# Mutating a minibinder against UPF0102 protein GX406_07690

The target is UPF0102 protein GX406_07690, from Microbacteriaceae.

Target sequence: MDGFSQCAGNPRCRLSSGELGQAGEQLAADHLASQGFRILARNWRSSRGEIDIVAASGQTVVFAEVKTRRSLRAGIPLEAITVAKLARIRHLAAEWLAATGTHSEEIRVDVYAIVHEHPTTRLQHIQAVG

Starting binder sequence: MSEEDERRAREPVRRYRRRFYEGYSVIIIEYRDRRSGELVVEIIFEETGRRAVFYFNSERSARRFVRFLLQ

Structure prediction before any mutation:
């Protein structure tokens, strides 16, 4: 049962921001696993930030950013990633690759955009952003 | 003379500097190891001096790795 289900059937129950983020990250990890990826790291931190998910399948390593929110009414495209944010993720990815000695034929950054509007959850997986 | 000295005294390397944001950059050194024939990419994080060395069996793999770092 995913973390979004703890409020099932109760319109007054709302996940905290932390619970919402954890549920979204778990959904993204499950989606990557369903695509044949092995999860190598979650919430990997360095002095300058955090990588949400690192996953690998065959000759591909994916660094996934997970964005979760409650509603689309704000009108802000959830899947959008700024040049500055992408540069930060790429620096963190370089740190992870150096720390683990990992290299691969394909290395990419993906975004998971998840909207949980109780009781519905929508997931969008954007591959190879940038 | 050590094997490291011989390795370092050989063919020209490609050198790049990728600035990710203020104060955070890497130096990327690409060369072919004369003893093994392998393509080598060294990454040096300028903010810490940390160094990592990667060996590749193909030019395509090495080029993709370097391209990811430079983007």
């Amino acid at each position: 049962m995913d973390g979004f289900s703890q409020c099932a059937g109760n319109p007054r129950c709302r996940l905290s921001s932390g619970e919402l983020g954890q549920a979204g990250e778990q959904l993204a990890a499950d989606h990557l696993a369903s695509q044949g990826f092995r999860i190598l790291a979650r919430n990997w931190r360095s002095s300058r930030g955090e990588i949400d998910i690192v996953a690998a399948s065959g000759q591909t390593v994916v660094f996934a950013e997970v964005k979760t929110r409650r509603s689309l009414r704000a009108g802000i495209p959830l899947e959008a990633i700024t040049v500055a944010k992408l540069a930060r993720i790429r620096h963190l990815a370089a740190e992870w690759l150096a720390a683990t000695g990992t290299h691969s034929e394909e290395i990419r950054v993906d975004v998971y955009a998840i909207v949980h509007e109780h009781p519905t959850t929508r997931l969008q997986h954007i591959q190879a952003v940038g | 003379m050590s094997e490291e000295d011989e390795r370092r005294a050989r063919e020209p390397v490609r050198r790049y500097r990728r600035r990710f944001y203020e104060g955070y950059s890497v130096i990327i050194i690409e060369y072919r190891d004369r003893r093994s024939g392998e393509l080598v990419v060294e990454i040096i994080f300028e903010e810490t001096g940390r160094r990592a060395v990667f060996y590749f069996n193909s030019e395509r793999s090495a080029r993709r790795f370097v391209r990811f770092l430079l983007q």

Nothing here is measured in a lab: every structure and outcome is a computed prediction.

Round 1. The starting binder is our first parent. Its F45 rests on the target helix at A94, E95 and A98, while its E47 hydrogen-bonds to target H91 near the like-charged E95. Does F45T+E47K strengthen predicted binding? Result: No, it gets far weaker. The binder has no reliable placement. Threonine may cover too little of the helix, but either mutation could be responsible.

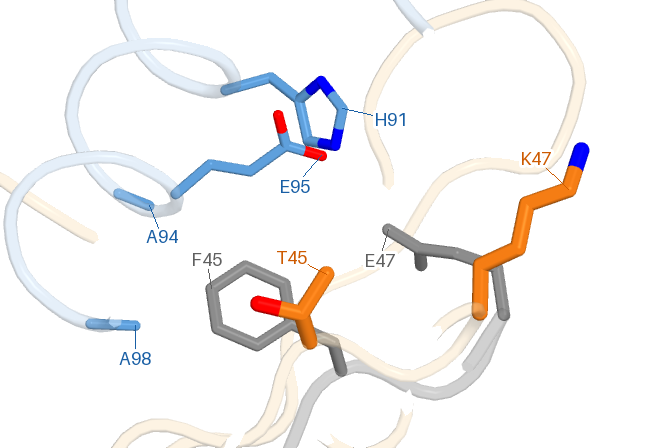
F45T+E47K by target H91, A94, E95 and A98, with old side chains gray, new ones orange and target residues blue. In every panel, a dashed line is a polar contact in that particular model; only those that persist from model to model count as bonds in the text.

Round 2. Binder F20 lies against target R90 and H91, and binder F68 against target F63, A93 and I107 to V109. Is F20T+F68I a predicted upgrade? Result: No, a large downgrade. The docking becomes uncertain, plausibly because two smaller side chains cannot replace the rings' packing.

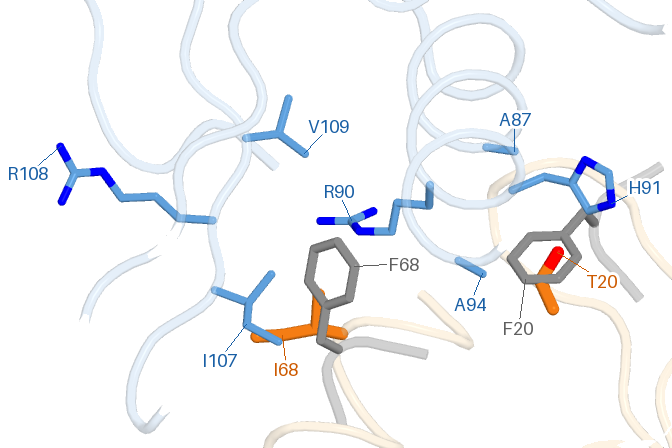
F20T+F68I overlaid on the parent's pose, near target R90, H91, I107 and V109.

Round 3. Binder N57 sits in a loop with no lasting target contact. Is N57R a predicted gain, loss or wash? Result: Gain, and this becomes the parent. Arginine makes no lasting contact either, so the contacts do not explain it.

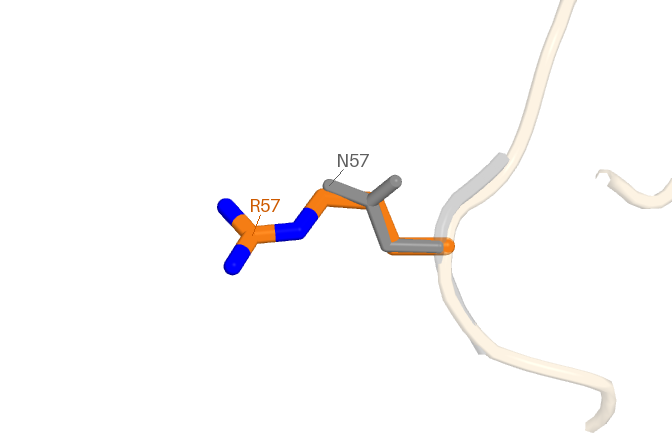
N57R, with no target residue close enough to draw.

Round 4. Binder F45 covers target H91, A94, E95 and A98, binder E47 bonds to that histidine, and binder L69 touches target A94. Does F45I+E47Q+L69M impair predicted binding? Result: Yes, severely. No convincing complex forms. All three positions face the same target helix, and their effects cannot be separated here.

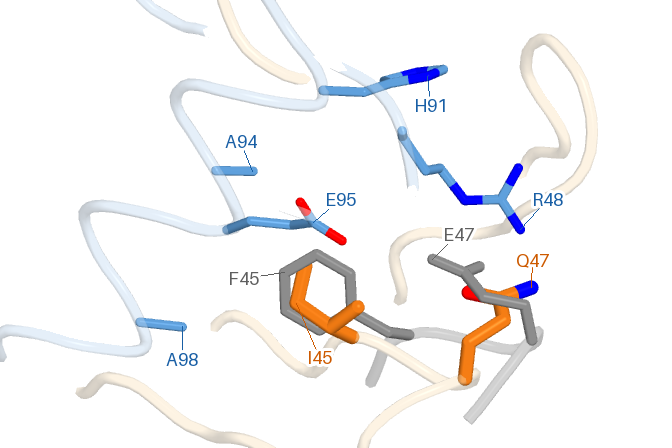
F45I+E47Q near target R48, H91, A94, E95 and A98.

Round 5. Binder Y21 hydrogen-bonds to target R48 and touches R88 and H91, while binder F68 nestles among target A93 and I107 to V109. May I ask whether Y21L+F68Y reduces the modelled hold? Result: Yes, greatly. The binder's position is unresolved. Burying a hydroxyl at 68 could be costly, as could losing the bond from 21.

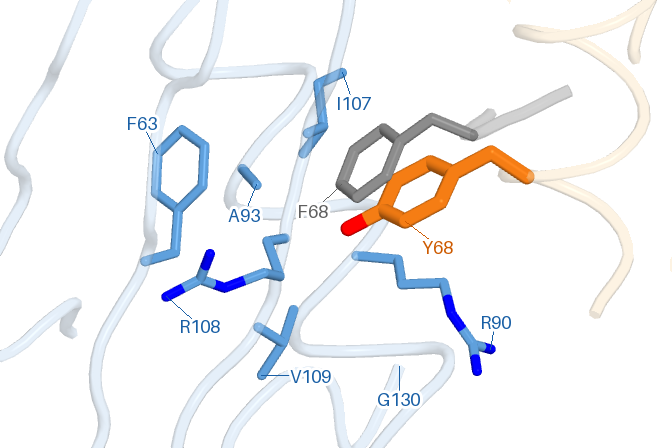
F68Y among target F63, R90, A93, I107 and V109.

Round 6. Binder Y24, on the second strand, leans on target R48 and H91, and binder E47 still bonds to target H91 near E95. Does Y24A+E47R strengthen predicted binding? Result: Yes, greatly, and both mutations carry forward. A24 keeps the H91 contact, and the backbone of binder G23 gains a hydrogen bond to target R48. Removing the ring may let the backbone approach, or removing the acid may ease repulsion from target E95, although R47 now has its own like-charged neighbor in target R48.

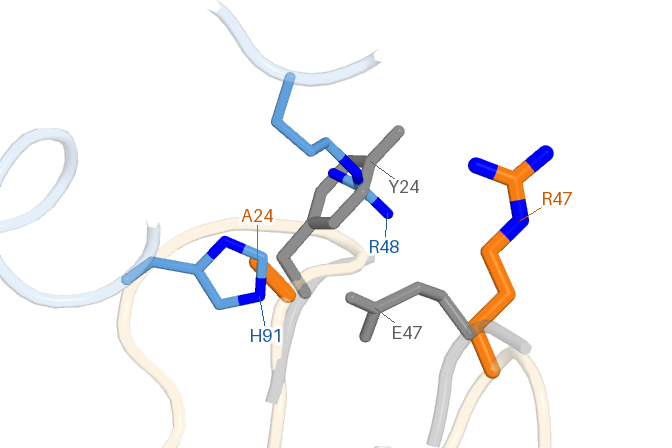
Y24A+E47R beside target R48 and H91.

Round 7. Binder F65, on the second helix, meets target L97, H103 and I107. Is F65K a predicted upgrade? Result: No, a steep downgrade. No dependable arrangement emerges, probably because a charged side chain suits this largely oily patch poorly.

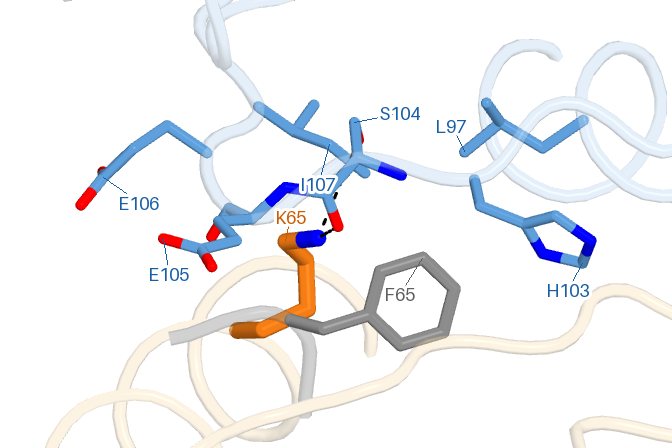
F65K near target L97 and H103 to I107.

Round 8. Binder F45 sits on target A94, E95 and A98, and binder F54, on the fourth strand, lies over target L97 and loop residues G101 to H103. Is F45I+F54Q a predicted gain, loss or wash? Result: Gain, giving a new parent. I45 keeps the same partners, while Q54 hydrogen-bonds to the backbone of target T102 and S104. Binder A52 reaches target L97, and the backbone bond to target R48 passes from binder G23 to E22. An amide may suit the loop's exposed backbone, though neither mutation is isolated. Evidently F45I, also part of round 4, is tolerable in this setting.

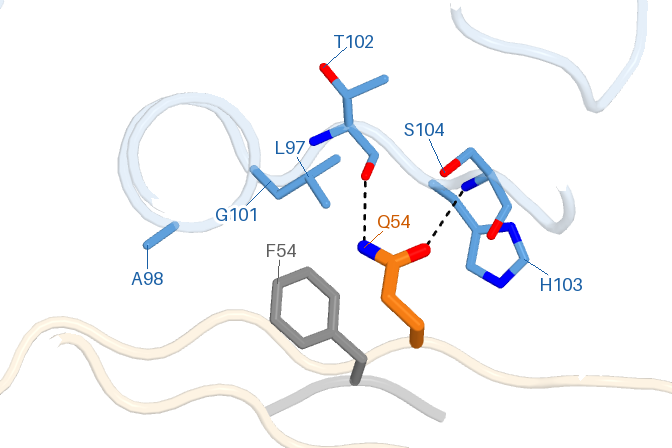
F54Q beside target L97, A98 and G101 to S104.

Round 9. Binder Q54 now bonds to the backbone of target T102 and S104. Does Q54Y impair predicted binding? Result: Yes, it is impaired. Tyrosine bonds to the backbone of target L97 and T102 and adds packing, but the S104 bond disappears, as does the backbone bond from binder Y55 to target H103. A ring may fit this loop less well than glutamine does.

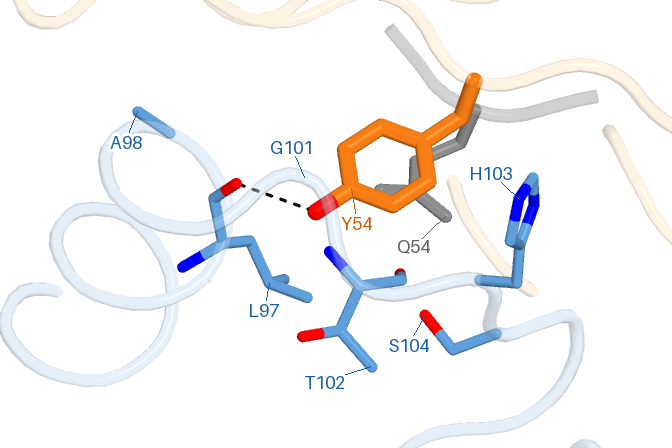
Q54Y beside target L97, A98 and G101 to S104.

Round 10. Binder R50, on the fourth strand, only grazes target A98 and A99. If I may ask, does R50I reduce the modelled hold? Result: Yes, sharply. Isoleucine settles against target A98, yet binder Y55 loses its backbone bond to target H103, perhaps because the strand shifts.

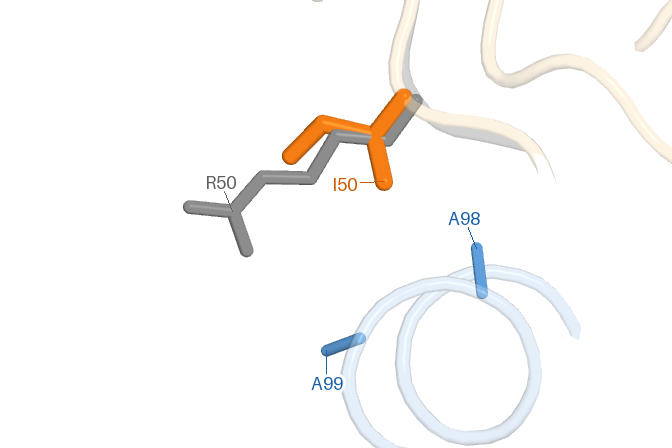
R50I next to target A98 and A99.

Round 11. The parent's R50 still just brushes target A98 and A99. Does R50F strengthen predicted binding? Result: No, it gets much weaker. The complex cannot be placed with confidence. Both branched and aromatic replacements fare badly, suggesting that this position disfavors hydrophobic side chains.

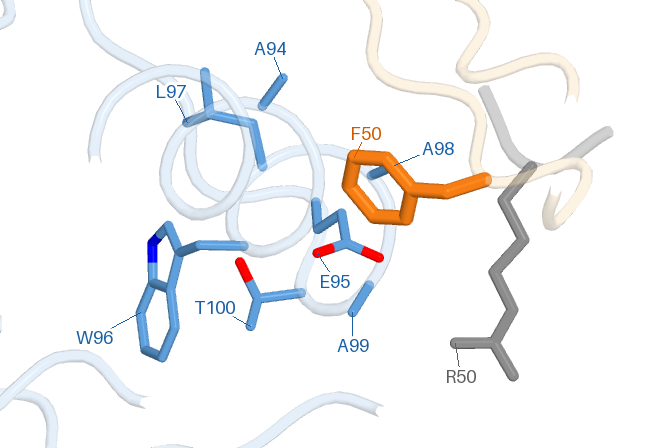
R50F overlaid on the parent's pose, near target A94 to T100.

Round 12. Again we start from binder R50, skimming target A98 and A99. Is R50K a predicted upgrade? Result: No, more of a sidegrade, so arginine stays. Lysine lightly touches target A98. A flexible, positively charged side chain seems to matter here, although the sparse contacts do not show why.

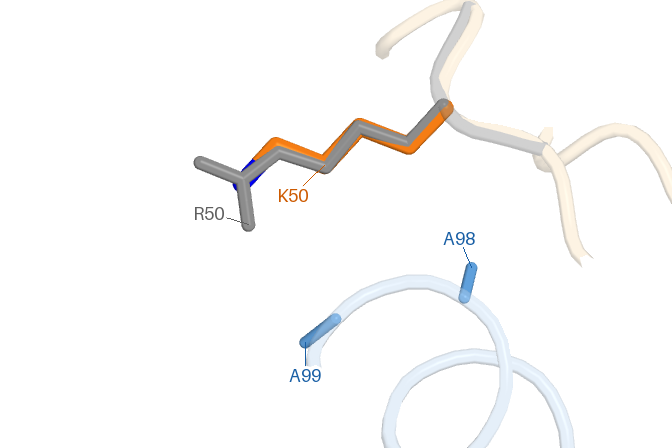
R50K next to target A98 and A99.

Round 13. Along the target helix, binder F20 contacts A87, R90 and H91, binder I45 contacts A94, E95 and A98, and binder L69 scarcely reaches A94. Is F20Y+I45L+L69F a predicted gain, loss or wash? Result: Gain, and all three enter the parent. Y20 keeps its partners, L45 trades target A98 for H91, and F69 spreads over target A93, A94, L97 and I107. Fuller hydrophobic packing at 69 is a plausible reason, but no single mutation can take the credit.

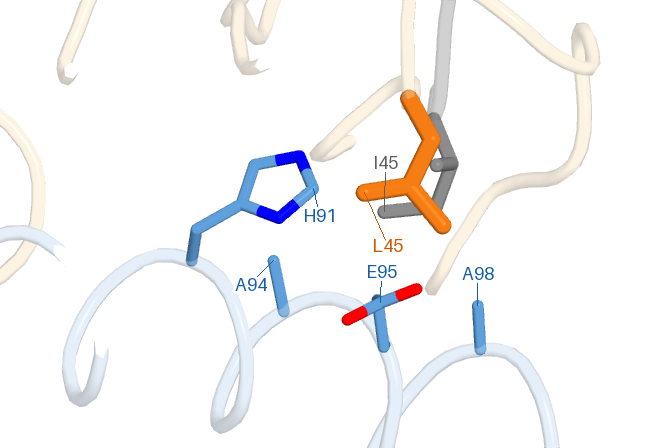
I45L against target H91, A94, E95 and A98.

Round 14. Binder Y21 bonds to target R48 and touches R88, binder A24 meets target H91, and binder A52 meets target L97 and A98. Does Y21A+A24G+A52S impair predicted binding? Result: No, it is left about intact, and the parent stays. A21 loses steady contact, G24 only brushes the target, and S52 keeps L97, which binder F65 and F69 no longer touch. A new salt bridge from binder E22 to target R88 may offset these losses.

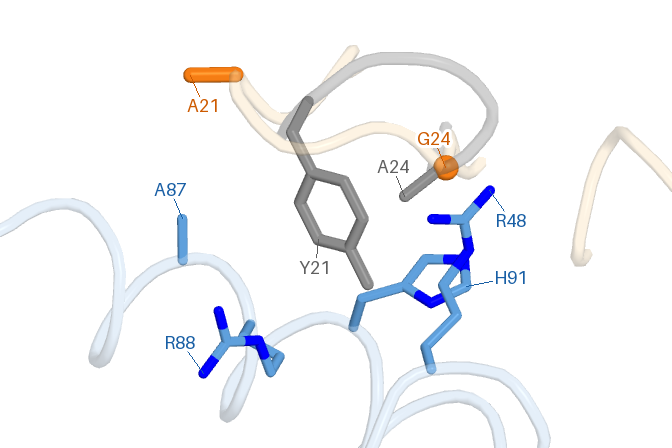
Y21A+A24G near target R48, A87, R88 and H91.

Round 15. Binder F69 spans target A93, A94, L97 and I107. Might F69G reduce the modelled hold? Result: Yes, drastically. No trustworthy docking remains. Glycine removes the side chain altogether and may also loosen the binder's helix.

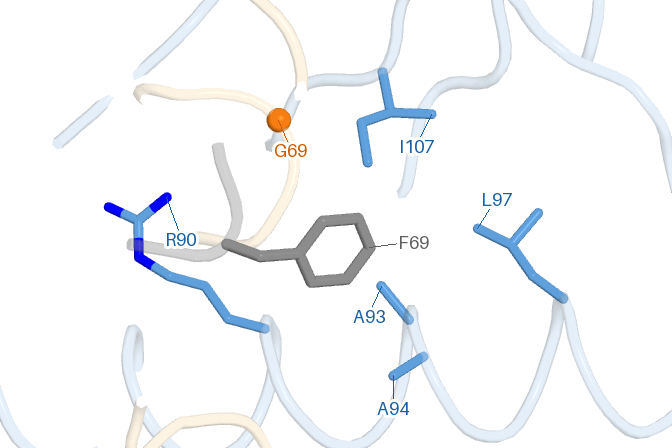
F69G overlaid on the parent's pose, near target R90, A93, A94, L97 and I107.

Round 16. Binder F56 rests on target E105, and binder F65 on target L97 and I107. Does F56Y+F65I strengthen predicted binding? Result: No, it stays roughly where it was, and the parent is kept. Y56 lies along target H103 to E105 and bonds to the S104 backbone, while I65 touches target E105 to I107. Binder S61 and R64 gain hydrogen bonds to target E105, but R64 loses its salt bridge with target E106. These exchanges may cancel out.

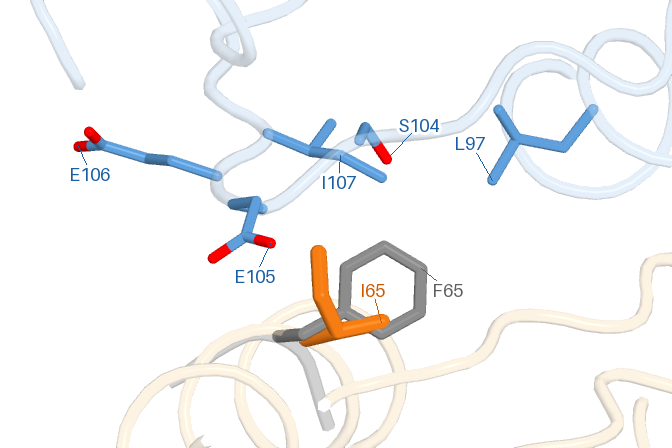
F65I near target L97 and S104 to I107.

The best design is the one from round 13, predicted to bind far better than the start. It carries F20Y+Y24A+F45L+E47R+F54Q+N57R+L69F.

Final binder sequence: MSEEDERRAREPVRRYRRRYYEGASVIIIEYRDRRSGELVVEIILERTGRRAVQYFRSERSARRFVRFFLQ

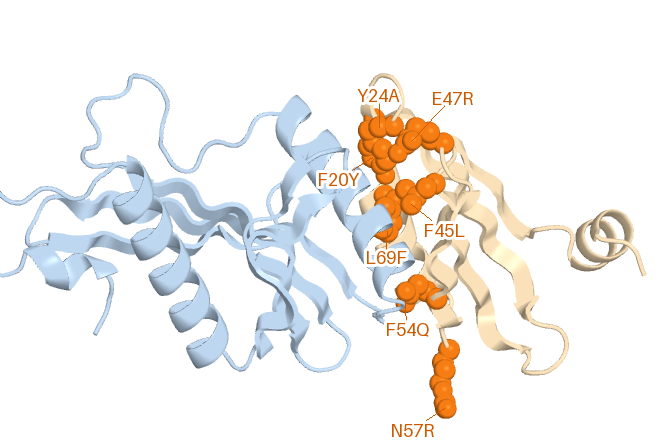
The whole final complex, with the target pale blue, the binder pale orange and side chains that differ from the start as orange spheres.

The predictions favor a binder that covers target A93, A94, L97, I107 and V109 with hydrophobic side chains, here phenylalanines at binder 65, 68 and 69. Along the target helix, they favor an aromatic ring at binder 20 and a sizable nonpolar residue at 45. Judging from combined mutations, a small residue at 24 pairs well with arginine at 47, and the ring at 21 can be spared.

At the edges, they favor polar residues: glutamine at binder 54 to bond with the target loop's backbone, arginine or lysine at 50, and arginine at 57, for no evident contact reason. They disfavor lysine at 65, glycine at 69, hydrophobic residues at 50 and tyrosine at 54, and they suggest caution about altering binder F68 or losing the backbone bond from binder Y55 to target H103.